The target, a bacterial acyltransferase: MVKIRNCVRLVAIFVRYLILTKIYGMEISRTARISFGAKLDKTNPKGIHIGKESFIASGAIILSHDFSRNIHAETYIGTQCFIGVNAVVMCGVRIGDNCVIGAGAIVTKDIPSNCMVVGNPARIIREGINTIKFGQLVNTK

The starting nanobody: QVQLQESGGGLVQAGGSLRLSCAASGSISKFYKMGWYRQAPGKQREFVAISMRDSTEYAGSVKGRFTISRDNAKNTVYLQMNSLEPEDTAVYYCNVSRVEDSYWGQGTQVTVSA

Here is the predicted structure of the unmutated complex.
Amino acid sequence: MVKIRNCVRLVAIFVRYLILTKIYGMEISRTARISFGAKLDKTNPKGIHIGKESFIASGAIILSHDFSRNIHAETYIGTQCFIGVNAVVMCGVRIGDNCVIGAGAIVTKDIPSNCMVVGNPARIIREGINTIKFGQLVNTK
Amino acid sequence: QVQLQESGGGLVQAGGSLRLSCAASGSISKFYKMGWYRQAPGKQREFVAISMRDSTEYAGSVKGRFTISRDNAKNTVYLQMNSLEPEDTAVYYCNVSRVEDSYWGQGTQVTVSA
């Protein structure tokens, strides 16, 4: 049972990755992990850019268009970032490397590398953090 | 593939200025992050300045003295260094990066004498 479920999950992950990158044209690193519950902007999918070993948690929304202003822009998530559950990355935002975006955060401005942000609008609560793959904190807690 | 070539380093007295240039062999307009790093003898490479489209970030030790800029038409990144101090002595490296790609130059030596 567990082995069959894992095989099905791995195939589903691979097929979804191909759909997002080859059909929609999103720029997603092969080593990034995108939860099935994450919502990536399909109105301007070529504006989605997700770096190596970053993790997009369930319910997170990554936007590359602003319907109210009819704007399409390039949205970037750097290397080894964690985008928390139900976080929103607004159209055109650029997040540096090694960042942690807290659950439910609404990111409206560019975030420098090595920062932890929370809230709506998101604010930096820690600078100089270090992460490894998938945005896991080094020297946690 | 992009190759980066730094220039503009040299010997300068404290209080002086230098402008570093980083010429790319190809278009840099697709790279969302561009930056300068430096490595002093016996120390680890450290961040100096980073430019993203709407923001710049500077190391605390250089803030107010250094300015990063770029010219996409010339595929060149600049670092204007003013009010130089002996502590700024290092090899300076240019970096450009995007999702899968990160490129480094070979470095240019900056030496600041007292």

The nanobody was modelled against a patch of loops and short strands rich in charged residues. Its CDR1 lay against target Y76 and R94 and paired with D97, CDR2 sat near R94, D110 and P112, and CDR3 covered the stretches around E27 and H49. Residues are numbered sequentially along each chain, not by an antibody scheme. All structures and all effects of sequence changes described here came from computational prediction, not from measurement.

The first variant made the CDR2 substitution R53G. Binder R53 had hydrogen-bonded to the backbone of target G92 and leaned on R94, bringing two positive charges together. The variant was a better predicted binder and became the best design so far. Glycine only grazed R94, so relief from charge repulsion probably outweighed the lost hydrogen bond.

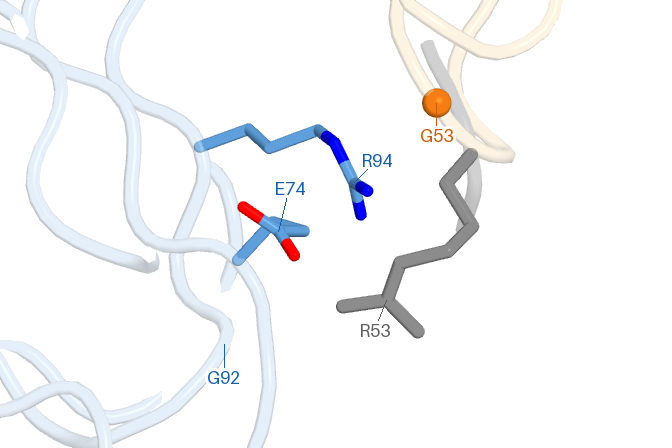
R53G near target E74, G92 and R94, with the old side chain in gray, the new one in orange and target residues in blue. In every panel, a dashed line is a polar contact in that particular model; the description keeps to bonds found in a majority of the models.

In CDR3, R98L replaced an arginine that rested against target E27 and formed a salt bridge with it. The substitution was predicted to be very damaging and was dropped. The nanobody could no longer be placed reliably, plausibly because leucine offers nothing to a negatively charged partner.

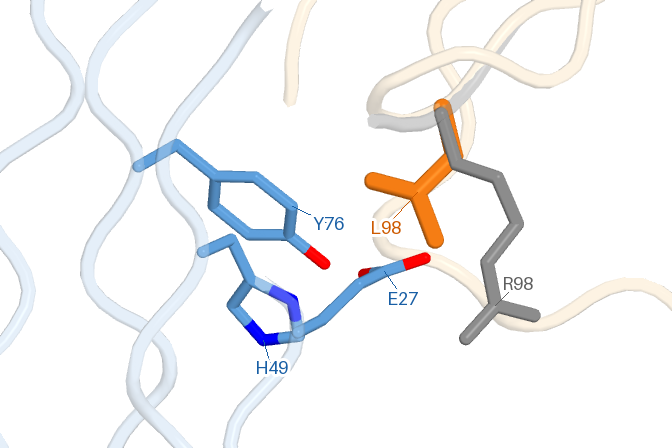
R98L, overlaid on the earlier pose, with target E27, H49 and Y76.

K33R exchanged one positive side chain for another in CDR1, where the lysine formed a salt bridge with target D97. This variant underperformed in silico, so lysine stayed. Arginine made the same bridge, and the contacts did not explain the difference.

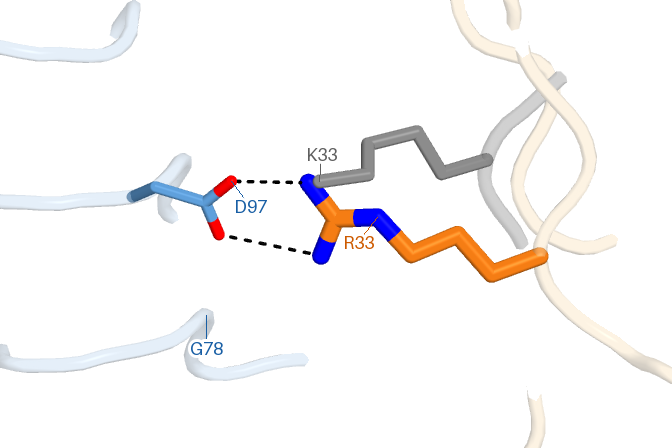
K33R beside target G78 and D97.

F31P put proline in place of a CDR1 phenylalanine that had no consistent contact with the target. It was predicted to be tolerated, with no real gain, and was not kept. Proline made no steady contact either. Elsewhere, binder M52 gained a backbone hydrogen bond to target R94 and binder E100 settled against R30, to no evident benefit.

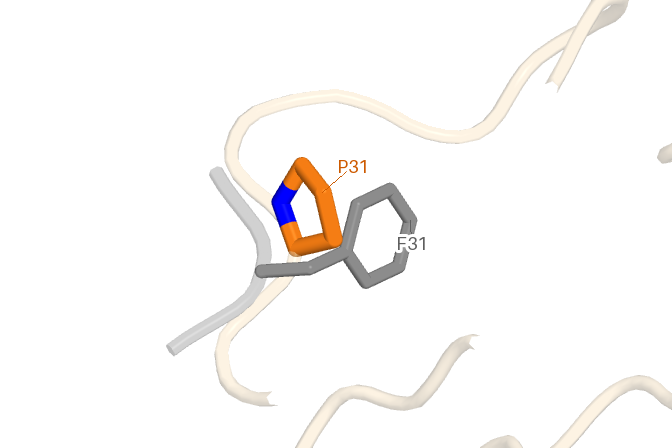
F31P, with no target residue close enough to be drawn.

E57V altered a CDR2 glutamate that hydrogen-bonded to the backbone of target S113. The result was a poorer predicted binder and was set aside. No dependable binding arrangement emerged. Valine's side chain cannot accept a hydrogen bond, which may account for the loss.

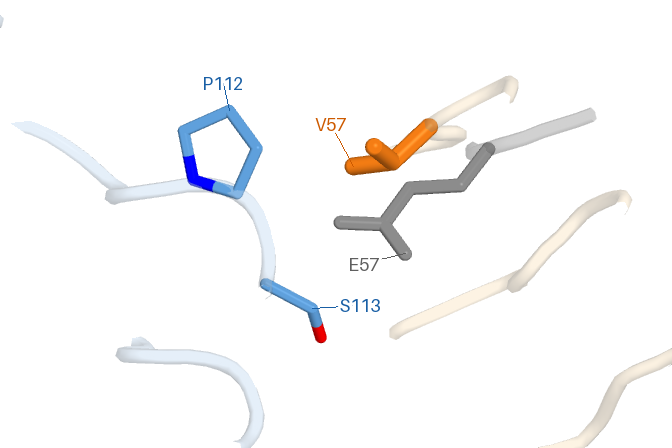
E57V next to target P112 and S113.

R98Y tried an aromatic residue in place of the arginine paired with target E27. It was predicted to destabilize the complex severely, and R98 was retained. As with leucine, the nanobody's placement became uncertain. Two quite different neutral side chains had now fared alike, suggesting that the positive charge mattered here.

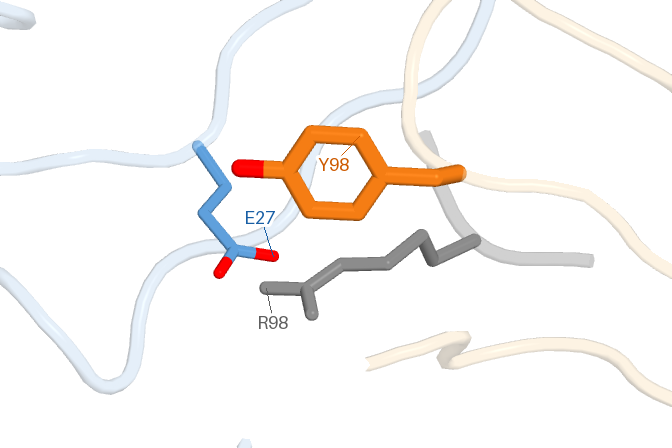
R98Y and target E27.

V99M lengthened a CDR3 side chain nestled among target E27, I28, S29, H49, I50 and G51. The variant was expected to be a much weaker binder and was discarded. It had no well-defined pose, perhaps because a space that suited compact valine could not accommodate methionine.

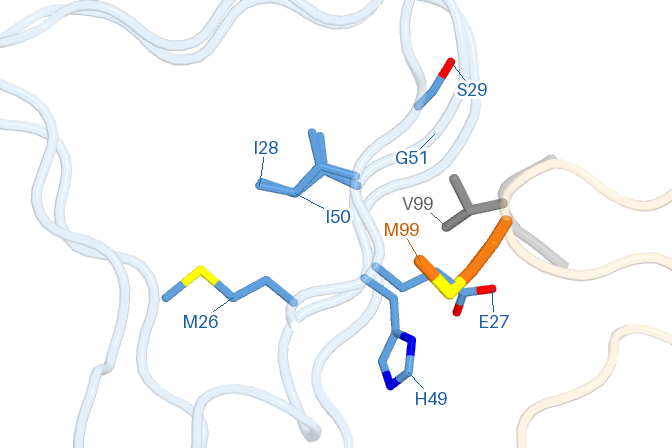
V99M, overlaid on the earlier pose, among target M26 to S29 and H49 to G51.

F31P/M34L/S55N combined two CDR1 substitutions with one in CDR2. Neither F31 nor M34 steadily touched the target, while S55 hydrogen-bonded to target D110. The combination outperformed the best design so far in silico, and all three joined R53G. P31 brushed target Y76 and R94, L34 made no steady contact, and N55 lay against D110. The bridge from binder R98 to target E27 was absent from this model, so that pairing was not a constant feature. These contacts gave no clear reason for the gain. F31P alone had been neutral, which pointed to one of the other substitutions or to a joint effect.

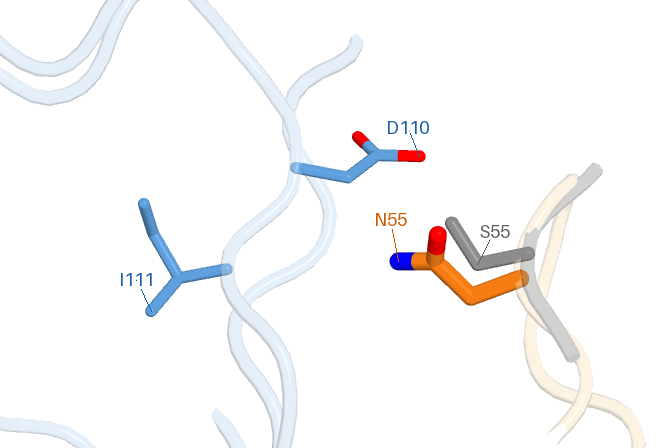
S55N beside target D110 and I111.

E57R/E100Y replaced two binder glutamates. E57 hydrogen-bonded to the backbone of target S113, while E100 in CDR3 bonded to S29, to the backbone of R30 and, through its own backbone, to K52. The pair was predicted to be highly damaging and went no further. No convincing pose remained. Losing carboxylate hydrogen-bond acceptors in two loops was a plausible cause, though the effects could not be separated.

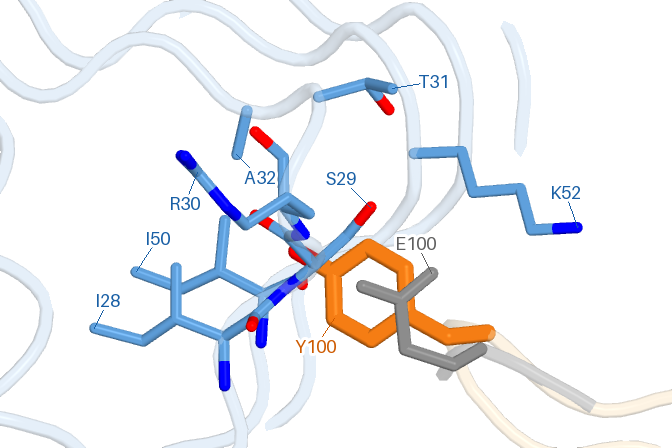
E100Y, overlaid on the earlier pose, near target S29, R30 and K52.

D54T/N55T placed two threonines in CDR2, where D54 had no steady contact and N55 rested on target D110. This variant was expected to be a stronger binder, and both substitutions were carried forward. T54 hydrogen-bonded to D110 through its backbone and side chain, and T55 touched D110 and P112. Binder Y32 gained hydrogen bonds to target R94 and I95, and binder M52 reached I95, although E100 lost its bond to target R30. Trading a negative charge near D110 for a hydrogen-bond donor made chemical sense, but neither threonine was tested alone.

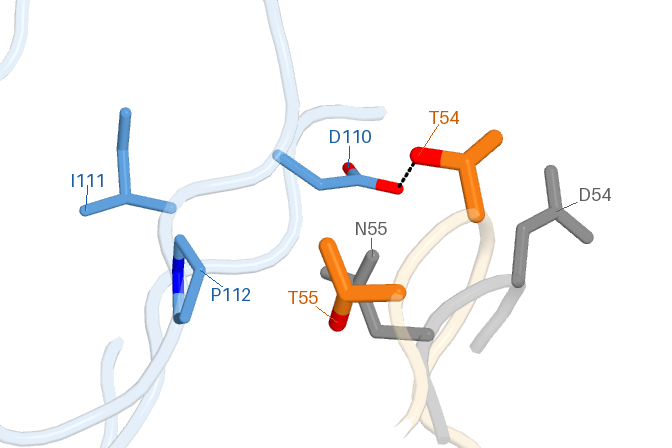
D54T and N55T with target D110, I111 and P112.

K33N/T54F/T55W changed the lysine bridged to target D97 along with the threonines on D110 and P112. It was a far poorer predicted binder and was rejected. The nanobody found no reliable placement. The variant had given up a charge pair and swapped small polar groups for bulky rings, and either change could have been responsible.

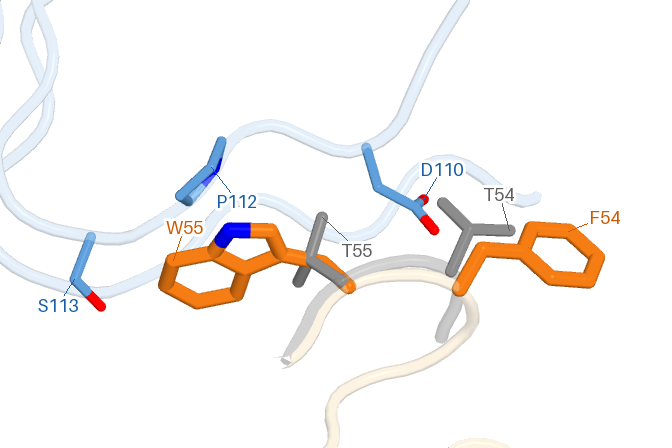
T54F and T55W, overlaid on the earlier pose, near target D110, P112 and S113.

G53I added a branched side chain where the binder's glycine only skimmed target R94 and D110. It underperformed by a wide margin in silico, so glycine remained. Isoleucine pressed against Y76 and R94, and binder E100 regained its bond to R30, but CDR1 lost the hydrogen bonds from P31 and Y32 to target R94 and from Y32 to I95. With both arginine and isoleucine trailing glycine, bulk at position 53 may have kept the neighboring loop from seating closely.

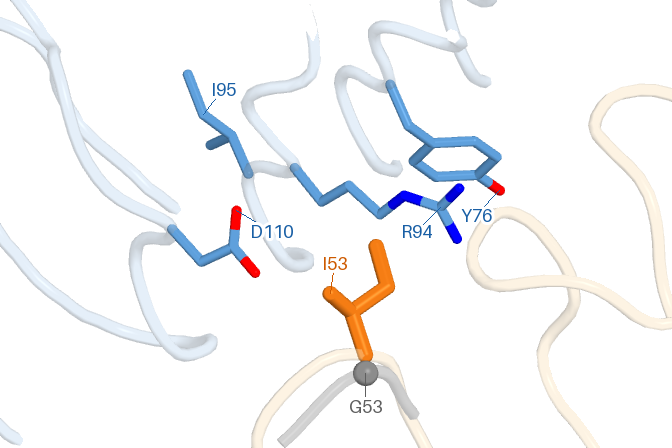
G53I with target Y76, R94, I95 and D110, the old binder overlaid on the new pose.

P31Y/V99N altered two loops. By now the backbone of binder P31 hydrogen-bonded to target Y76 and R94, while V99 sat against E27, H49 and I50. The pair was predicted to destabilize the complex greatly and was not adopted. The nanobody took a different pose, with Y31 on target C115, E127 and G128, and N99 at K109, R123 and I124. These new contacts probably reflected a loss of fit at the original site.

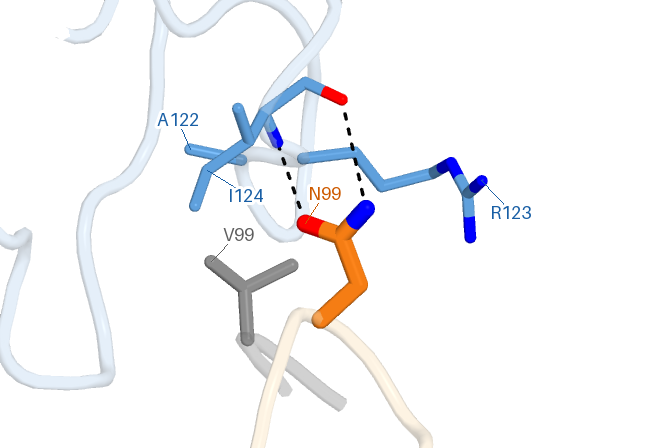
V99N with target A122, R123 and I124, the old binder overlaid on the new pose.

P31R changed only the proline whose backbone bonded to target Y76 and R94. The variant was expected to bind much more weakly, and proline was kept. Its position on the target was unresolved. Arginine may have been repelled by R94, or the loop may have come to depend on proline's rigidity.

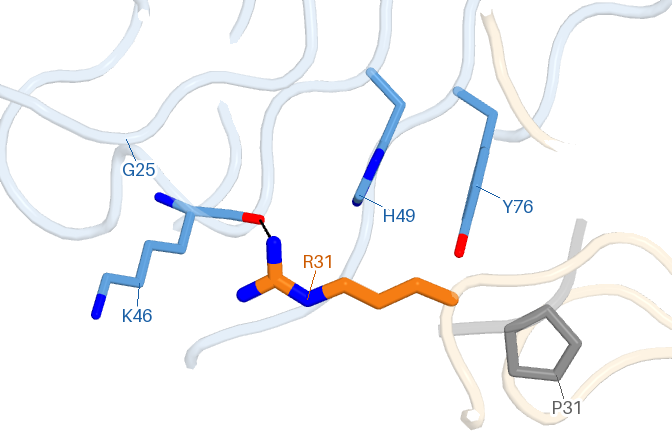
P31R near target G25, K46, H49 and Y76.

K30W/E57F exchanged two charged binder residues for aromatics. K30 formed a salt bridge with target E74, touched H49, and hydrogen-bonded to the K46 backbone and, through its own backbone, to Y76. E57 bonded to the S113 backbone. This was a much poorer predicted binder and was left behind. The pose shifted, putting W30 on E74, Y76 and R94, and F57 on D110, I111 and P112. Binder M52 and T55 gained contacts, but P31 lost its bond to R94 and Y32 left Y76 and G78. Added aromatic packing apparently could not replace the specific polar pairings.

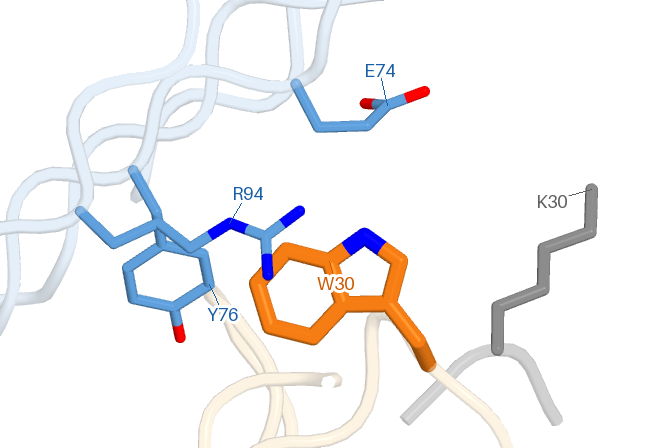
K30W with target E74, Y76 and R94, the old binder overlaid on the new pose.

Y32T/E100G shortened two binder side chains. Y32 lay against target Y76 and G78 and hydrogen-bonded to R94 and I95, while E100 touched and bonded to S29. The change was predicted to be strongly damaging and was dropped. No trustworthy pose was found. Threonine lacks tyrosine's reach and glycine has no side chain to offer S29, so either loss may have mattered.

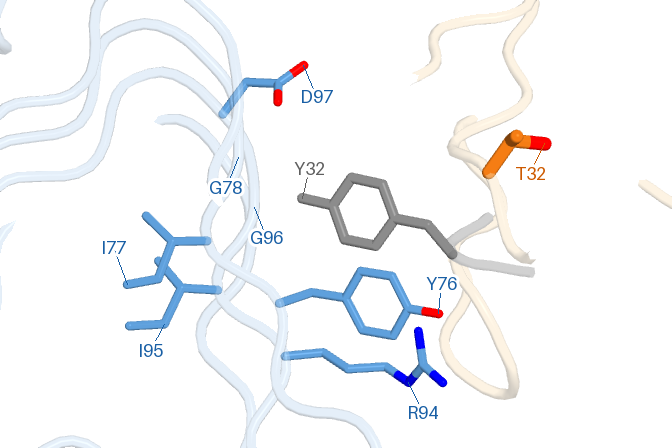
Y32T among target Y76 to G78 and R94 to D97.

V99T swapped a methyl group for a hydroxyl on the valine facing target E27, H49 and I50. It underperformed in silico, and valine stayed. Threonine still touched E27 and I50 and added a hydrogen bond to E27, but its H49 contact and the salt bridge from binder R98 to E27 disappeared. Elsewhere, binder D101 no longer sat near the like-charged E27, and binder E57 touched P112. Taken with V99M, this suggested that the spot favored a side chain both small and nonpolar.

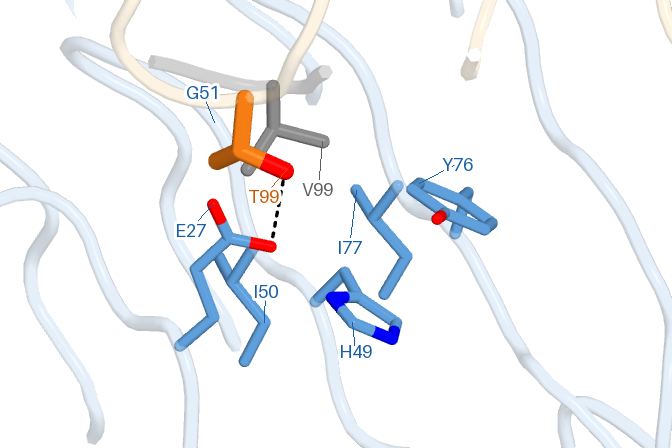
V99T near target E27, H49, I50 and G51.

M52I introduced a branched residue in CDR2, where methionine lay along target R94, I95 and G96. The substitution was predicted to be advantageous and was kept. Isoleucine touched only R94, but binder Y32 gained hydrogen bonds to the side chain and backbone of target D97, binder E57 settled against S113, and binder D101 was no longer close to E27. The shorter side chain may have let its neighbors fit more closely.

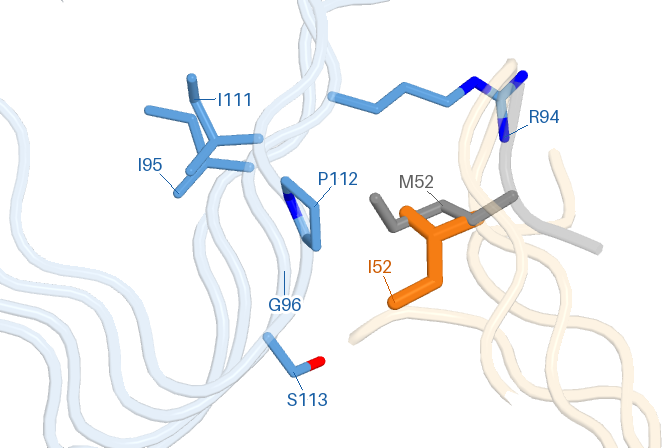
M52I with target R94 to G96 and I111 to S113.

The best design overall carried F31P/M34L/M52I/R53G/D54T/S55T. It was a far better predicted binder than the starting nanobody, although its modelled interface was only moderately confident.

Its sequence: QVQLQESGGGLVQAGGSLRLSCAASGSISKPYKLGWYRQAPGKQREFVAISIGTTTEYAGSVKGRFTISRDNAKNTVYLQMNSLEPEDTAVYYCNVSRVEDSYWGQGTQVTVSA

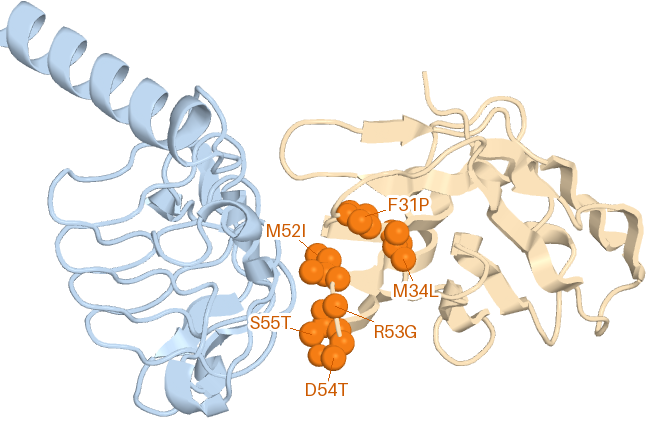
The final complex, with the target in pale blue, the binder in pale orange and side chains that differ from the start as orange spheres.

Against this target, the predictions favored positive binder residues opposite three acidic ones: K30 at E74, K33 at D97 and R98 at E27. Even arginine was a poorer choice than lysine at position 33. In CDR1, P31 and Y32 carried hydrogen bonds to target Y76, R94, I95 and D97. The favored CDR2 was compact, with isoleucine at 52, glycine at 53 and small, neutral, polar threonines at 54 and 55 facing target D110 and P112. Binder position 99 was best served by a small nonpolar valine against E27, H49 and I50, while glutamates at 57 and 100 supplied hydrogen bonds to target S113 and S29.

The predictions argued against bulk or positive charge at binder position 53, arginine at 31, neutral residues at 98, valine at 57, and longer or more polar side chains at 99. Variants that put large aromatics in place of polar contacts also fared badly, though most carried several substitutions at once.